# A nanobody against ribosomal protein uL23

The target was uL23, a protein of the large ribosomal subunit, from Planctomycetota. Its site combined helical residues (Phe7, Tyr8, Lys49, Leu50, Phe51), a strand running from Arg12 to Pro14, and the C-terminal tail ending in Leu96.

Target sequence: MTNLDRFYSIIRKPVLSEKATYDTGGRNAYHFRVPVDANKVEIKRAVEKLFNVKVTKVNTLTKRAKPVRRGWVSGTSQAWKRAMVTIAQGQTIEIL

Starting nanobody: EVQLVESGGGLVQAGGSLRLSCVASGIDIGGSPHAWYRQPPGNERDWVATIIFSATNRADSVKGRFTVSRDNAKNTLYLQMNSLEPEDTATYYCWDFRNEIWGQGTLVTVSS

In silico complex, binder last:
Amino acid sequence: MTNLDRFYSIIRKPVLSEKATYDTGGRNAYHFRVPVDANKVEIKRAVEKLFNVKVTKVNTLTKRAKPVRRGWVSGTSQAWKRAMVTIAQGQTIEIL
Amino acid sequence: EVQLVESGGGLVQAGGSLRLSCVASGIDIGGSPHAWYRQPPGNERDWVATIIFSATNRADSVKGRFTVSRDNAKNTLYLQMNSLEPEDTATYYCWDFRNEIWGQGTLVTVSS
Repeated sequence: MTNLDRFYSIIRKPVLSEKATYDTGGRNAYHFRVPVDANKVEIKRAVEKLFNVKVTKVNTLTKRAKPVRRGWVSGTSQAWKRAMVTIAQGQTIEIL
Repeated sequence: EVQLVESGGGLVQAGGSLRLSCVASGIDIGGSPHAWYRQPPGNERDWVATIIFSATNRADSVKGRFTVSRDNAKNTLYLQMNSLEPEDTATYYCWDFRNEIWGQGTLVTVSS
């Protein structure tokens, strides 16, 4: 149960940035937020299963936790991992 | 309790359009991966489309004709089907990946 729940929760929000937009248009690569402890094999499997595509490459970068504020209460955001997932030529993922 | 309820199916002429709805209860539809599948009469279920947050993919056979979307405020997943063909005749199901739950299905019949 825990492993299935983790598997279907690995791929989180798409990352929308100038670099992510460039990579999608130029390299058929898609950027996603993933858990910091997700490895490349898990990310590849999840993308392939959920989107029905073939993944050719996965690159990851861990992002530092940041200070955040909610109203007058201060805190720290969670660290997160950015995955760049390159898929087979001729396949696409649509980002809305 | 997690439930998915499909609606919007019916009889339509070839070239026509339908929009299917899948209303979720017991979960936030925006926080889980979801898919549409279809089962033609006498055949296996075939994948139609997947949506995870704002990322989607569709089967090649429906690209340019079907669009998956959702309305988080209504907790509803949609499948907009345009330019329908008789080969699209099937019972359409929505699927929640995390809970591994199917809806009961809604029948779409496309006549020539």

Residues are numbered sequentially along each chain, not by an antibody scheme. All structures and binding outcomes here came from a prediction model, and none was measured.

At the start, the binder's CDR2 lay across target Leu50 and Phe51 and paired its backbone with the tail, while CDR3 sat by Tyr8. Each variant was built on, and compared with, the best design so far, called the reference.

## CDR2 and the neighbouring CDR1

The first substitution, I51V, shortened a CDR2 isoleucine that only grazed target Leu96. Provided it was present, the binder's predicted hold loosened, and the model could not place the binder with confidence. So marginal a contact hardly explained this; Ile51 may instead have supported the loop from within.

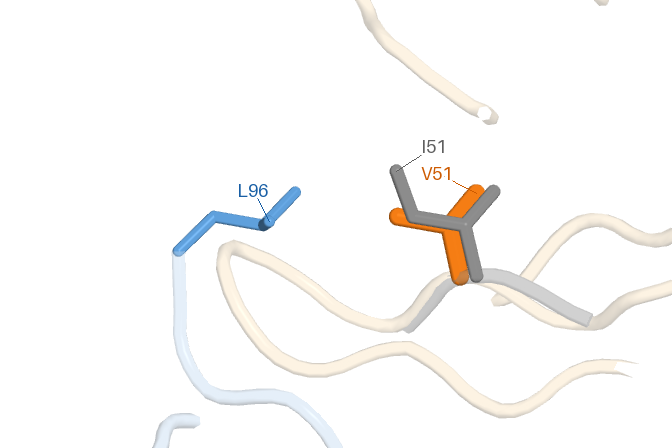
I51V near target Leu96, with the old side chain gray, the new one orange and the target's residues blue. These views use one predicted model apiece and draw its polar contacts as dashes; some don't hold up in repeat predictions, and the text doesn't count them.

F53D replaced a CDR2 ring that rested against target Arg12 and Lys13. The model suggested higher affinity, and this variant became the reference. Asp53 lay against Lys13 and Pro14, and binder Ala55 also reached Pro14. A small acidic residue plausibly suited this basic strand better, although no salt bridge appeared.

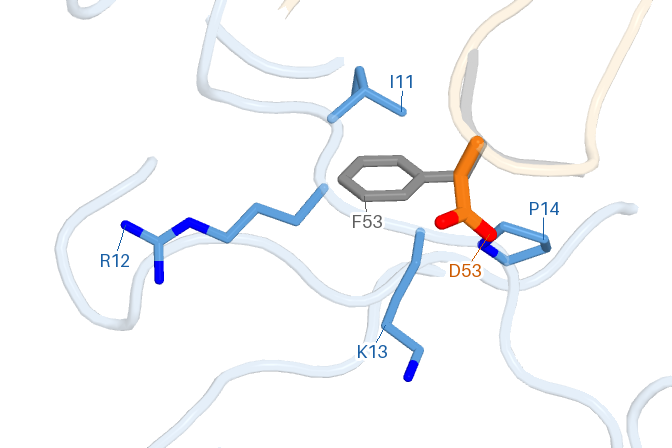
F53D beside target Ile11, Arg12, Lys13 and Pro14.

In CDR1, P33A removed a proline that touched target Leu50. The prediction placed it far below the reference, with no reliable binding arrangement. Proline offers both a nonpolar ring and a constrained backbone, and losing either could have been responsible.

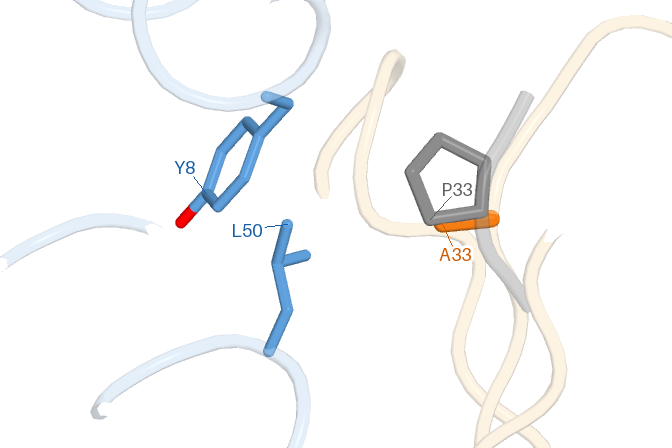
P33A with target Tyr8 and Leu50.

T56K changed a CDR2 threonine that touched target Leu96 and hydrogen-bonded to Glu94, both backbone to backbone and through a side chain. By the model's reckoning, this was a far weaker binder, and its position on the target was uncertain. The nearby glutamate might have seemed inviting, but a long, charged side chain apparently fitted poorly beside Leu96.

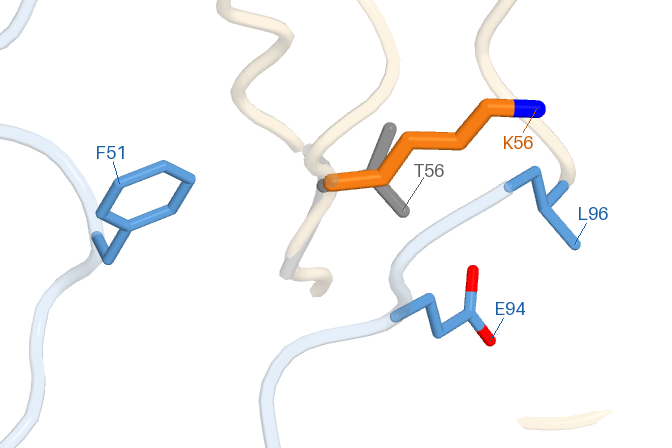
T56K with target Phe51, Glu94 and Leu96.

S54G removed the side chain of a serine whose backbone hydrogen-bonded to target Leu96. The predicted hold stayed about the same, and the reference was retained. Glycine kept that bond, which needs no side chain. Neighbouring contacts shifted, including loss of binder Thr56's side-chain bond to Glu94, at no evident net cost.

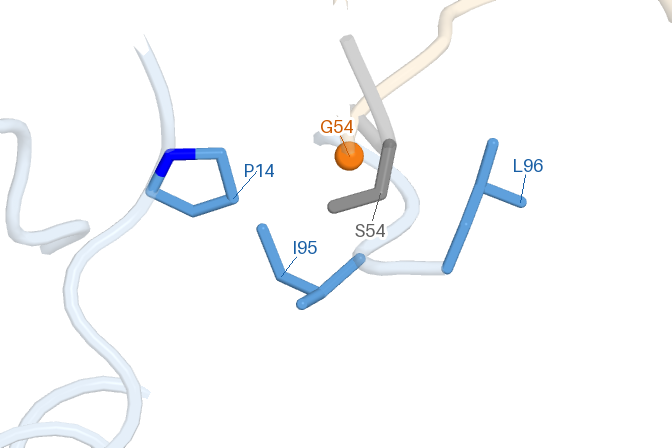
S54G with target Pro14, Ile95 and Leu96.

T56L returned to the threonine that bonded to target Glu94 and leaned on Leu96. The model suggested that it raised affinity, and it joined F53D in the reference. Leu56 gave up the side-chain hydrogen bond but kept the backbone pairing and the Leu96 contact. Taken with the lysine result, this implied that nonpolar packing was worth more here than a polar partner for the glutamate.

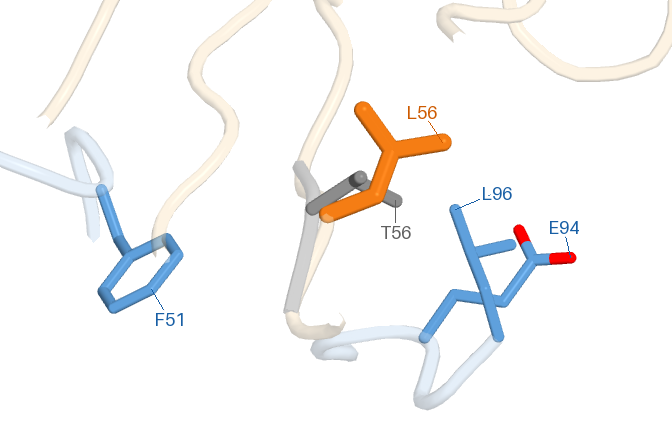
T56L with target Phe51, Glu94 and Leu96.

D53Y put an aromatic ring back in place of the aspartate touching target Lys13 and Pro14. It fell below the reference in the prediction. Tyr53 lay against Arg12 and Lys13, as the original phenylalanine had, and binder Ala55 lost Pro14. In this setting, a large ring seemed to keep the loop from settling on that proline.

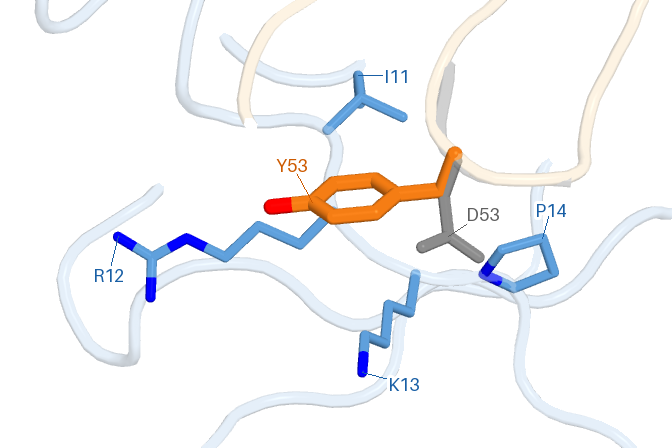
D53Y beside target Ile11, Arg12, Lys13 and Pro14.

## CDR3 and the central hydrophobic surface

E100N altered a CDR3 glutamate that lay against target Tyr8. By the model's reckoning, the variant bound more weakly. Asn100 made no persistent contact, and although binder Trp95 reached Tyr8, binder Arg98 lost its salt bridge to Asp5 and its hydrogen bond to Ser9. The cost may have come from this wider disturbance of CDR3.

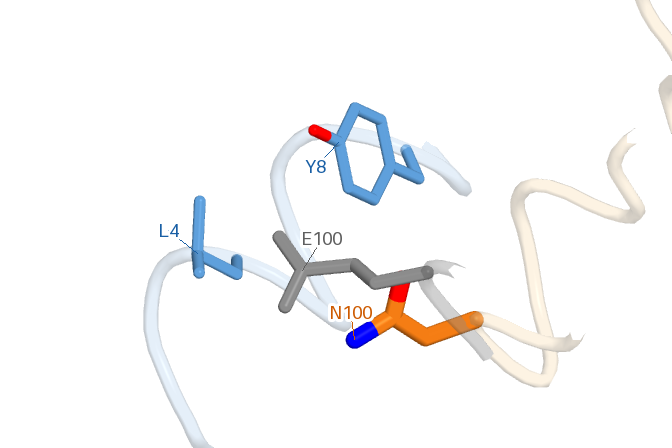
E100N with target Leu4 and Tyr8.

I52F/R58A/E100D changed three binder residues: Ile52, touching target Ile11, Leu50 and Phe51; Arg58, salt-bridged to Glu94; and Glu100, against Tyr8. With all three present, the predicted hold was about unchanged, and none was carried forward. Phe52 spread across Ile11 to Pro14 as well as Phe51, and Asp100 hydrogen-bonded to Tyr8, but the Glu94 salt bridge was gone. Gains and losses may have cancelled.

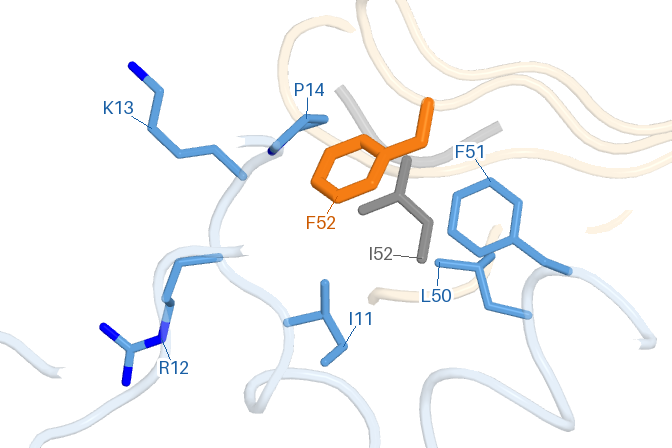
I52F with target Ile11 to Pro14, Leu50 and Phe51.

I52L/F97W/R98K changed the same isoleucine and two CDR3 residues. Phe97 had touched target Tyr8 and Leu50, while Arg98 had engaged Asp5, Tyr8 and Ser9. The model left affinity roughly where it was, so the reference stood. Trp97 additionally reached Phe7 and Lys49, but Leu52 lost Leu50, Lys98 kept only Tyr8, and binder Glu100 sat near the like-charged Asp5. Broader aromatic packing perhaps offset the poorer polar contacts.

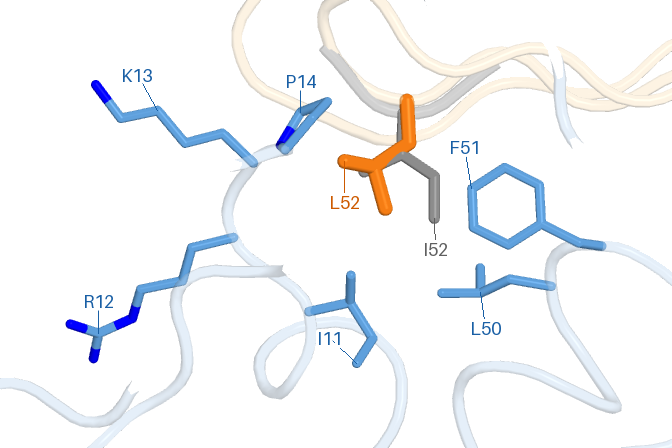
I52L with target Ile11 to Pro14, Leu50 and Phe51.

I52F/A55L/E100N combined changes at binder Ile52 (against target Ile11, Leu50 and Phe51), Ala55 (against Pro14 and Phe51) and Glu100 (against Tyr8). The prediction placed it far above the reference, and all three substitutions were adopted. Phe52 met Lys13, Pro14 and Phe51, while Leu55 kept alanine's partners and added Phe32 and Ile93. Asn100 now hydrogen-bonded to Tyr8, and binder Trp95 lay against Tyr8 and Lys49. Meanwhile, binder Asp53 left Lys13 and Arg98 lost its Asp5 salt bridge.

Fuller packing around target Pro14 and Phe51 was a likely explanation, but this variant could not apportion the credit. Notably, E100N had been unfavourable alone.

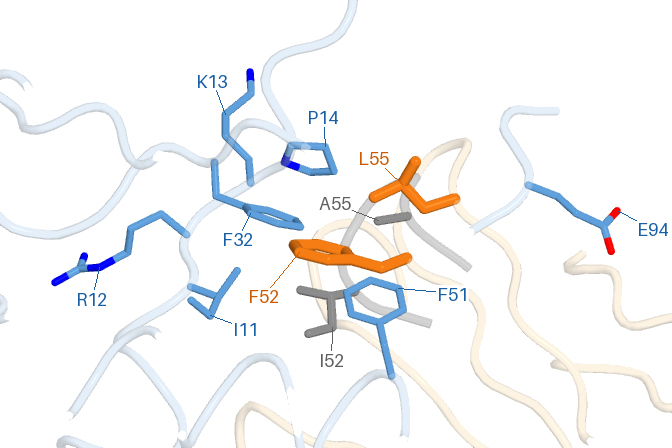
A55L and I52F with target Ile11 to Pro14, Phe32, Phe51 and Glu94.

## The strand and the C-terminal tail

S54G was tried on the new reference, where serine still paired with the backbone of target Leu96. By the model's reckoning, it bound about as well, and serine was kept. The hydrogen bond survived again, supporting the view that this position contributed through its main chain.

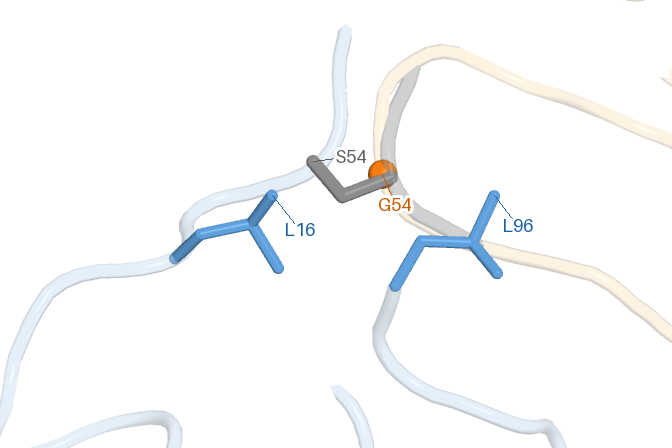
S54G with target Leu16 and Leu96.

D53Y was also repeated, with the aspartate now touching only target Pro14. This time the predicted hold stayed much the same, leaving the reference unchanged. Tyr53 retained Pro14 and added Lys13. With binder Phe52 and Leu55 both on Pro14, the loop probably depended less on residue 53 for its seating.

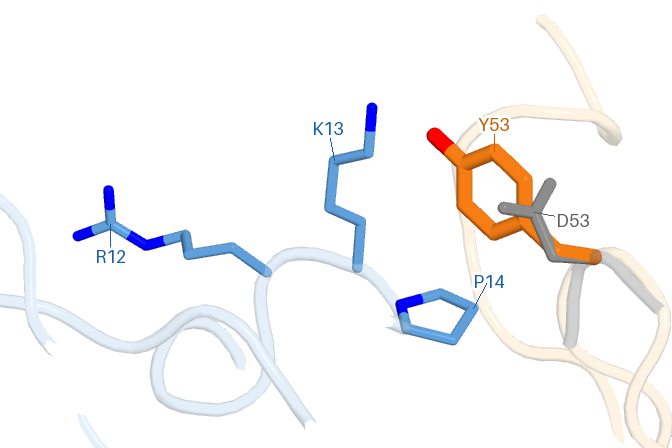
D53Y with target Arg12, Lys13 and Pro14.

R98D reversed the charge of the CDR3 arginine, which by now touched target Ser9 and hydrogen-bonded to the backbone of Tyr8, Ile11 and Arg12. The model suggested lower affinity. Asp98 merely brushed Tyr8 and Ile11. Arginine can donate hydrogen bonds to several backbone carbonyls at once, and aspartate presumably lacked both the reach and the donors to replace it.

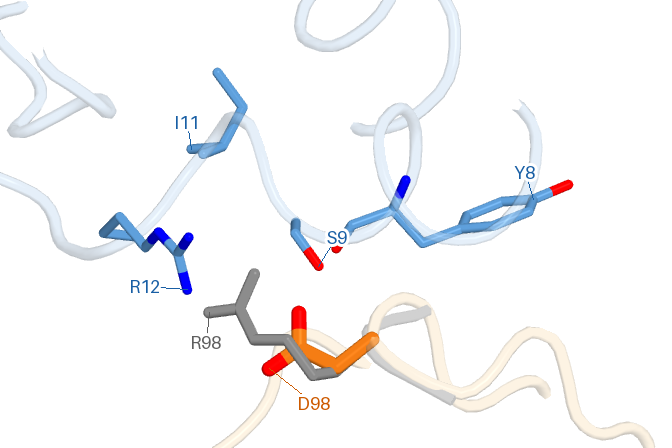
R98D with target Tyr8, Ser9, Ile11 and Arg12.

S54G/L56I/R98N changed that same arginine, the serine paired with target Leu96, and the leucine that paired with Glu94 and lay against both tail residues. The prediction put it below the reference. Both backbone bonds to the tail persisted, but Ile56 lost the packing against Glu94, and Asn98 lost arginine's hydrogen bonds. The latter was a plausible cause given R98D, though a contribution from L56I could not be excluded.

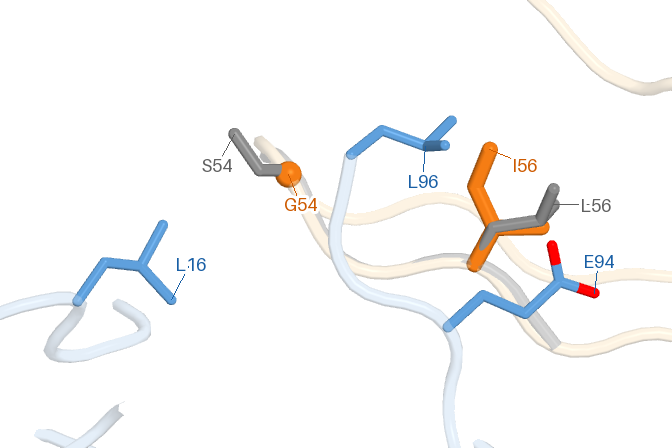
L56I and S54G with target Leu16, Glu94 and Leu96.

D53N removed the charge from the aspartate resting on target Pro14. The modelled binder was about as good as the reference and did not replace it. Asn53 made the same contact, suggesting that negative charge was dispensable here, at least in this background.

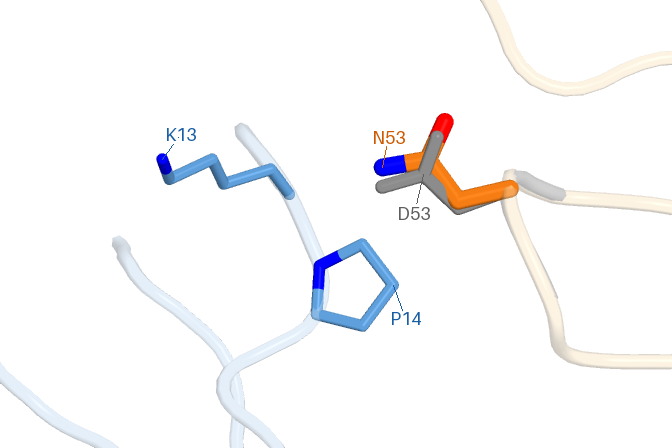
D53N with target Lys13 and Pro14.

G31D/D53Y/S54G changed a CDR1 glycine with no lasting target contact, along with the residues touching target Pro14 and pairing with Leu96. Together they left the predicted hold about the same and were not adopted. Asp31 found no partner, Tyr53 touched Lys13 and Pro14, and Gly54 kept its backbone bond. The two CDR2 substitutions thus behaved much as they had separately on this reference.

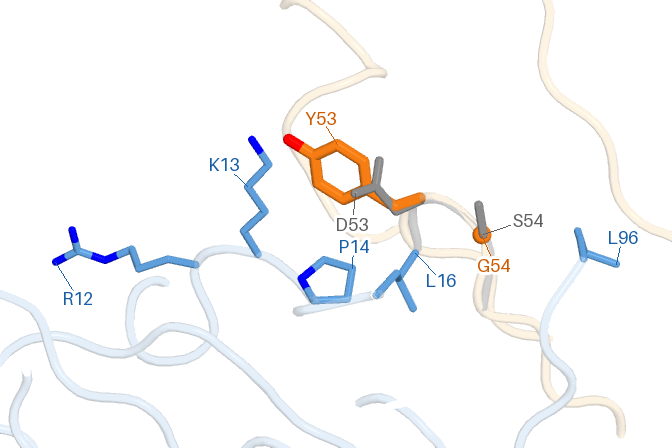
S54G and D53Y with target Arg12, Lys13, Pro14, Leu16 and Leu96.

## The surface around target Phe51

N57G removed a CDR2 side chain that hydrogen-bonded to the backbone of target Phe51. The model suggested little change in affinity, and asparagine stayed. Gly57 only skimmed Phe51 and Ile93, while binder Phe52 gained Ile11, Phe32 and Leu50. Either the bond was worth little or the extra packing compensated.

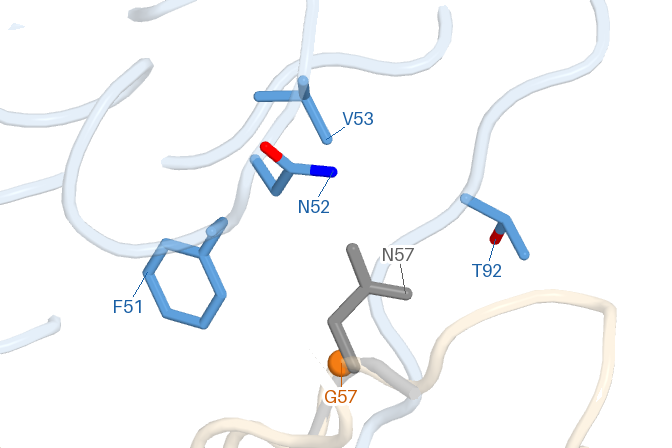
N57G with target Phe51, Asn52, Val53 and Thr92.

F52I restored the original isoleucine in place of the ring lying against target Lys13, Pro14 and Phe51. The prediction placed it far below the reference. Ile52 touched the same residues, and binder Leu56 lost its packing against Glu94, so the contacts alone did not explain the size of the drop. The ring probably filled the space more completely. This reversal showed that Phe52 mattered in this background, although it had brought no net gain in I52F/R58A/E100D.

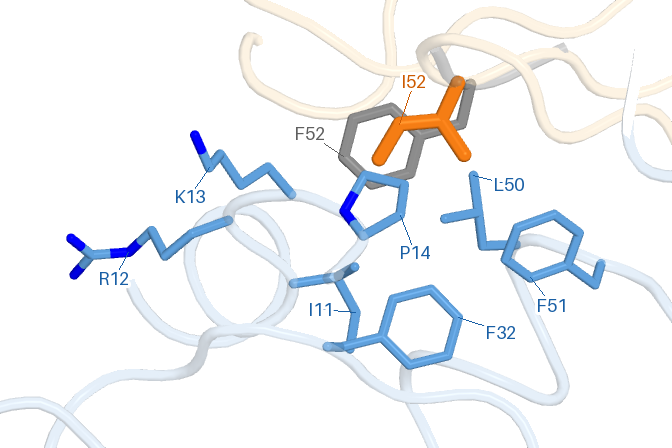
F52I with target Ile11 to Pro14, Phe32, Leu50 and Phe51.

## The interface as a whole

The best design carried I52F/F53D/A55L/T56L/E100N. It was predicted to bind far better than the starting nanobody, with a confidently modelled interface.

Final nanobody: EVQLVESGGGLVQAGGSLRLSCVASGIDIGGSPHAWYRQPPGNERDWVATIFDSLLNRADSVKGRFTVSRDNAKNTLYLQMNSLEPEDTATYYCWDFRNNIWGQGTLVTVSS

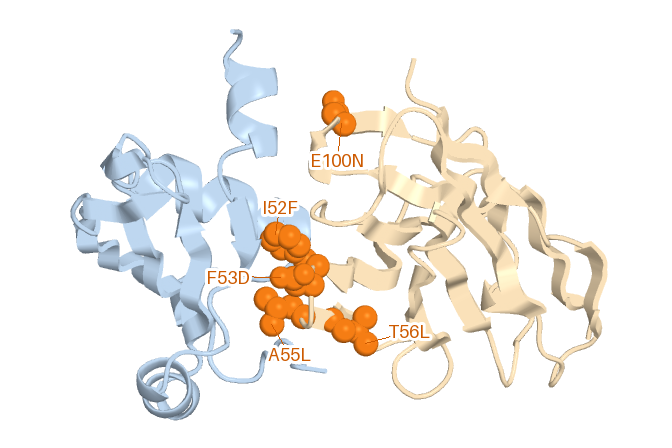
The final complex, with the target pale blue, the binder pale orange and the side chains that differ from the start as orange spheres.

The predictions favoured a well-filled hydrophobic centre around target Pro14, Phe32, Phe51 and Ile93. The binder supplied an aromatic ring at 52 and leucine at 55, although that leucine was never tested alone. Along the target's tail, they favoured backbone pairing from binder positions 54 and 56, with leucine at 56 against Leu96. On the other side, they favoured binder Arg98 bonding to the target backbone, while Trp95, Phe97 and Asn100 gathered around target Tyr8.

Binder positions 31, 54 and 57 tolerated the changes tried. Position 53 preferred aspartate to an aromatic ring at first, but accepted tyrosine or asparagine once the centre was filled. The predictions argued against lysine at 56, a short side chain at 98, isoleucine at 52 in the final setting, asparagine at 100 without its accompanying substitutions, and trimming binder Pro33 or Ile51.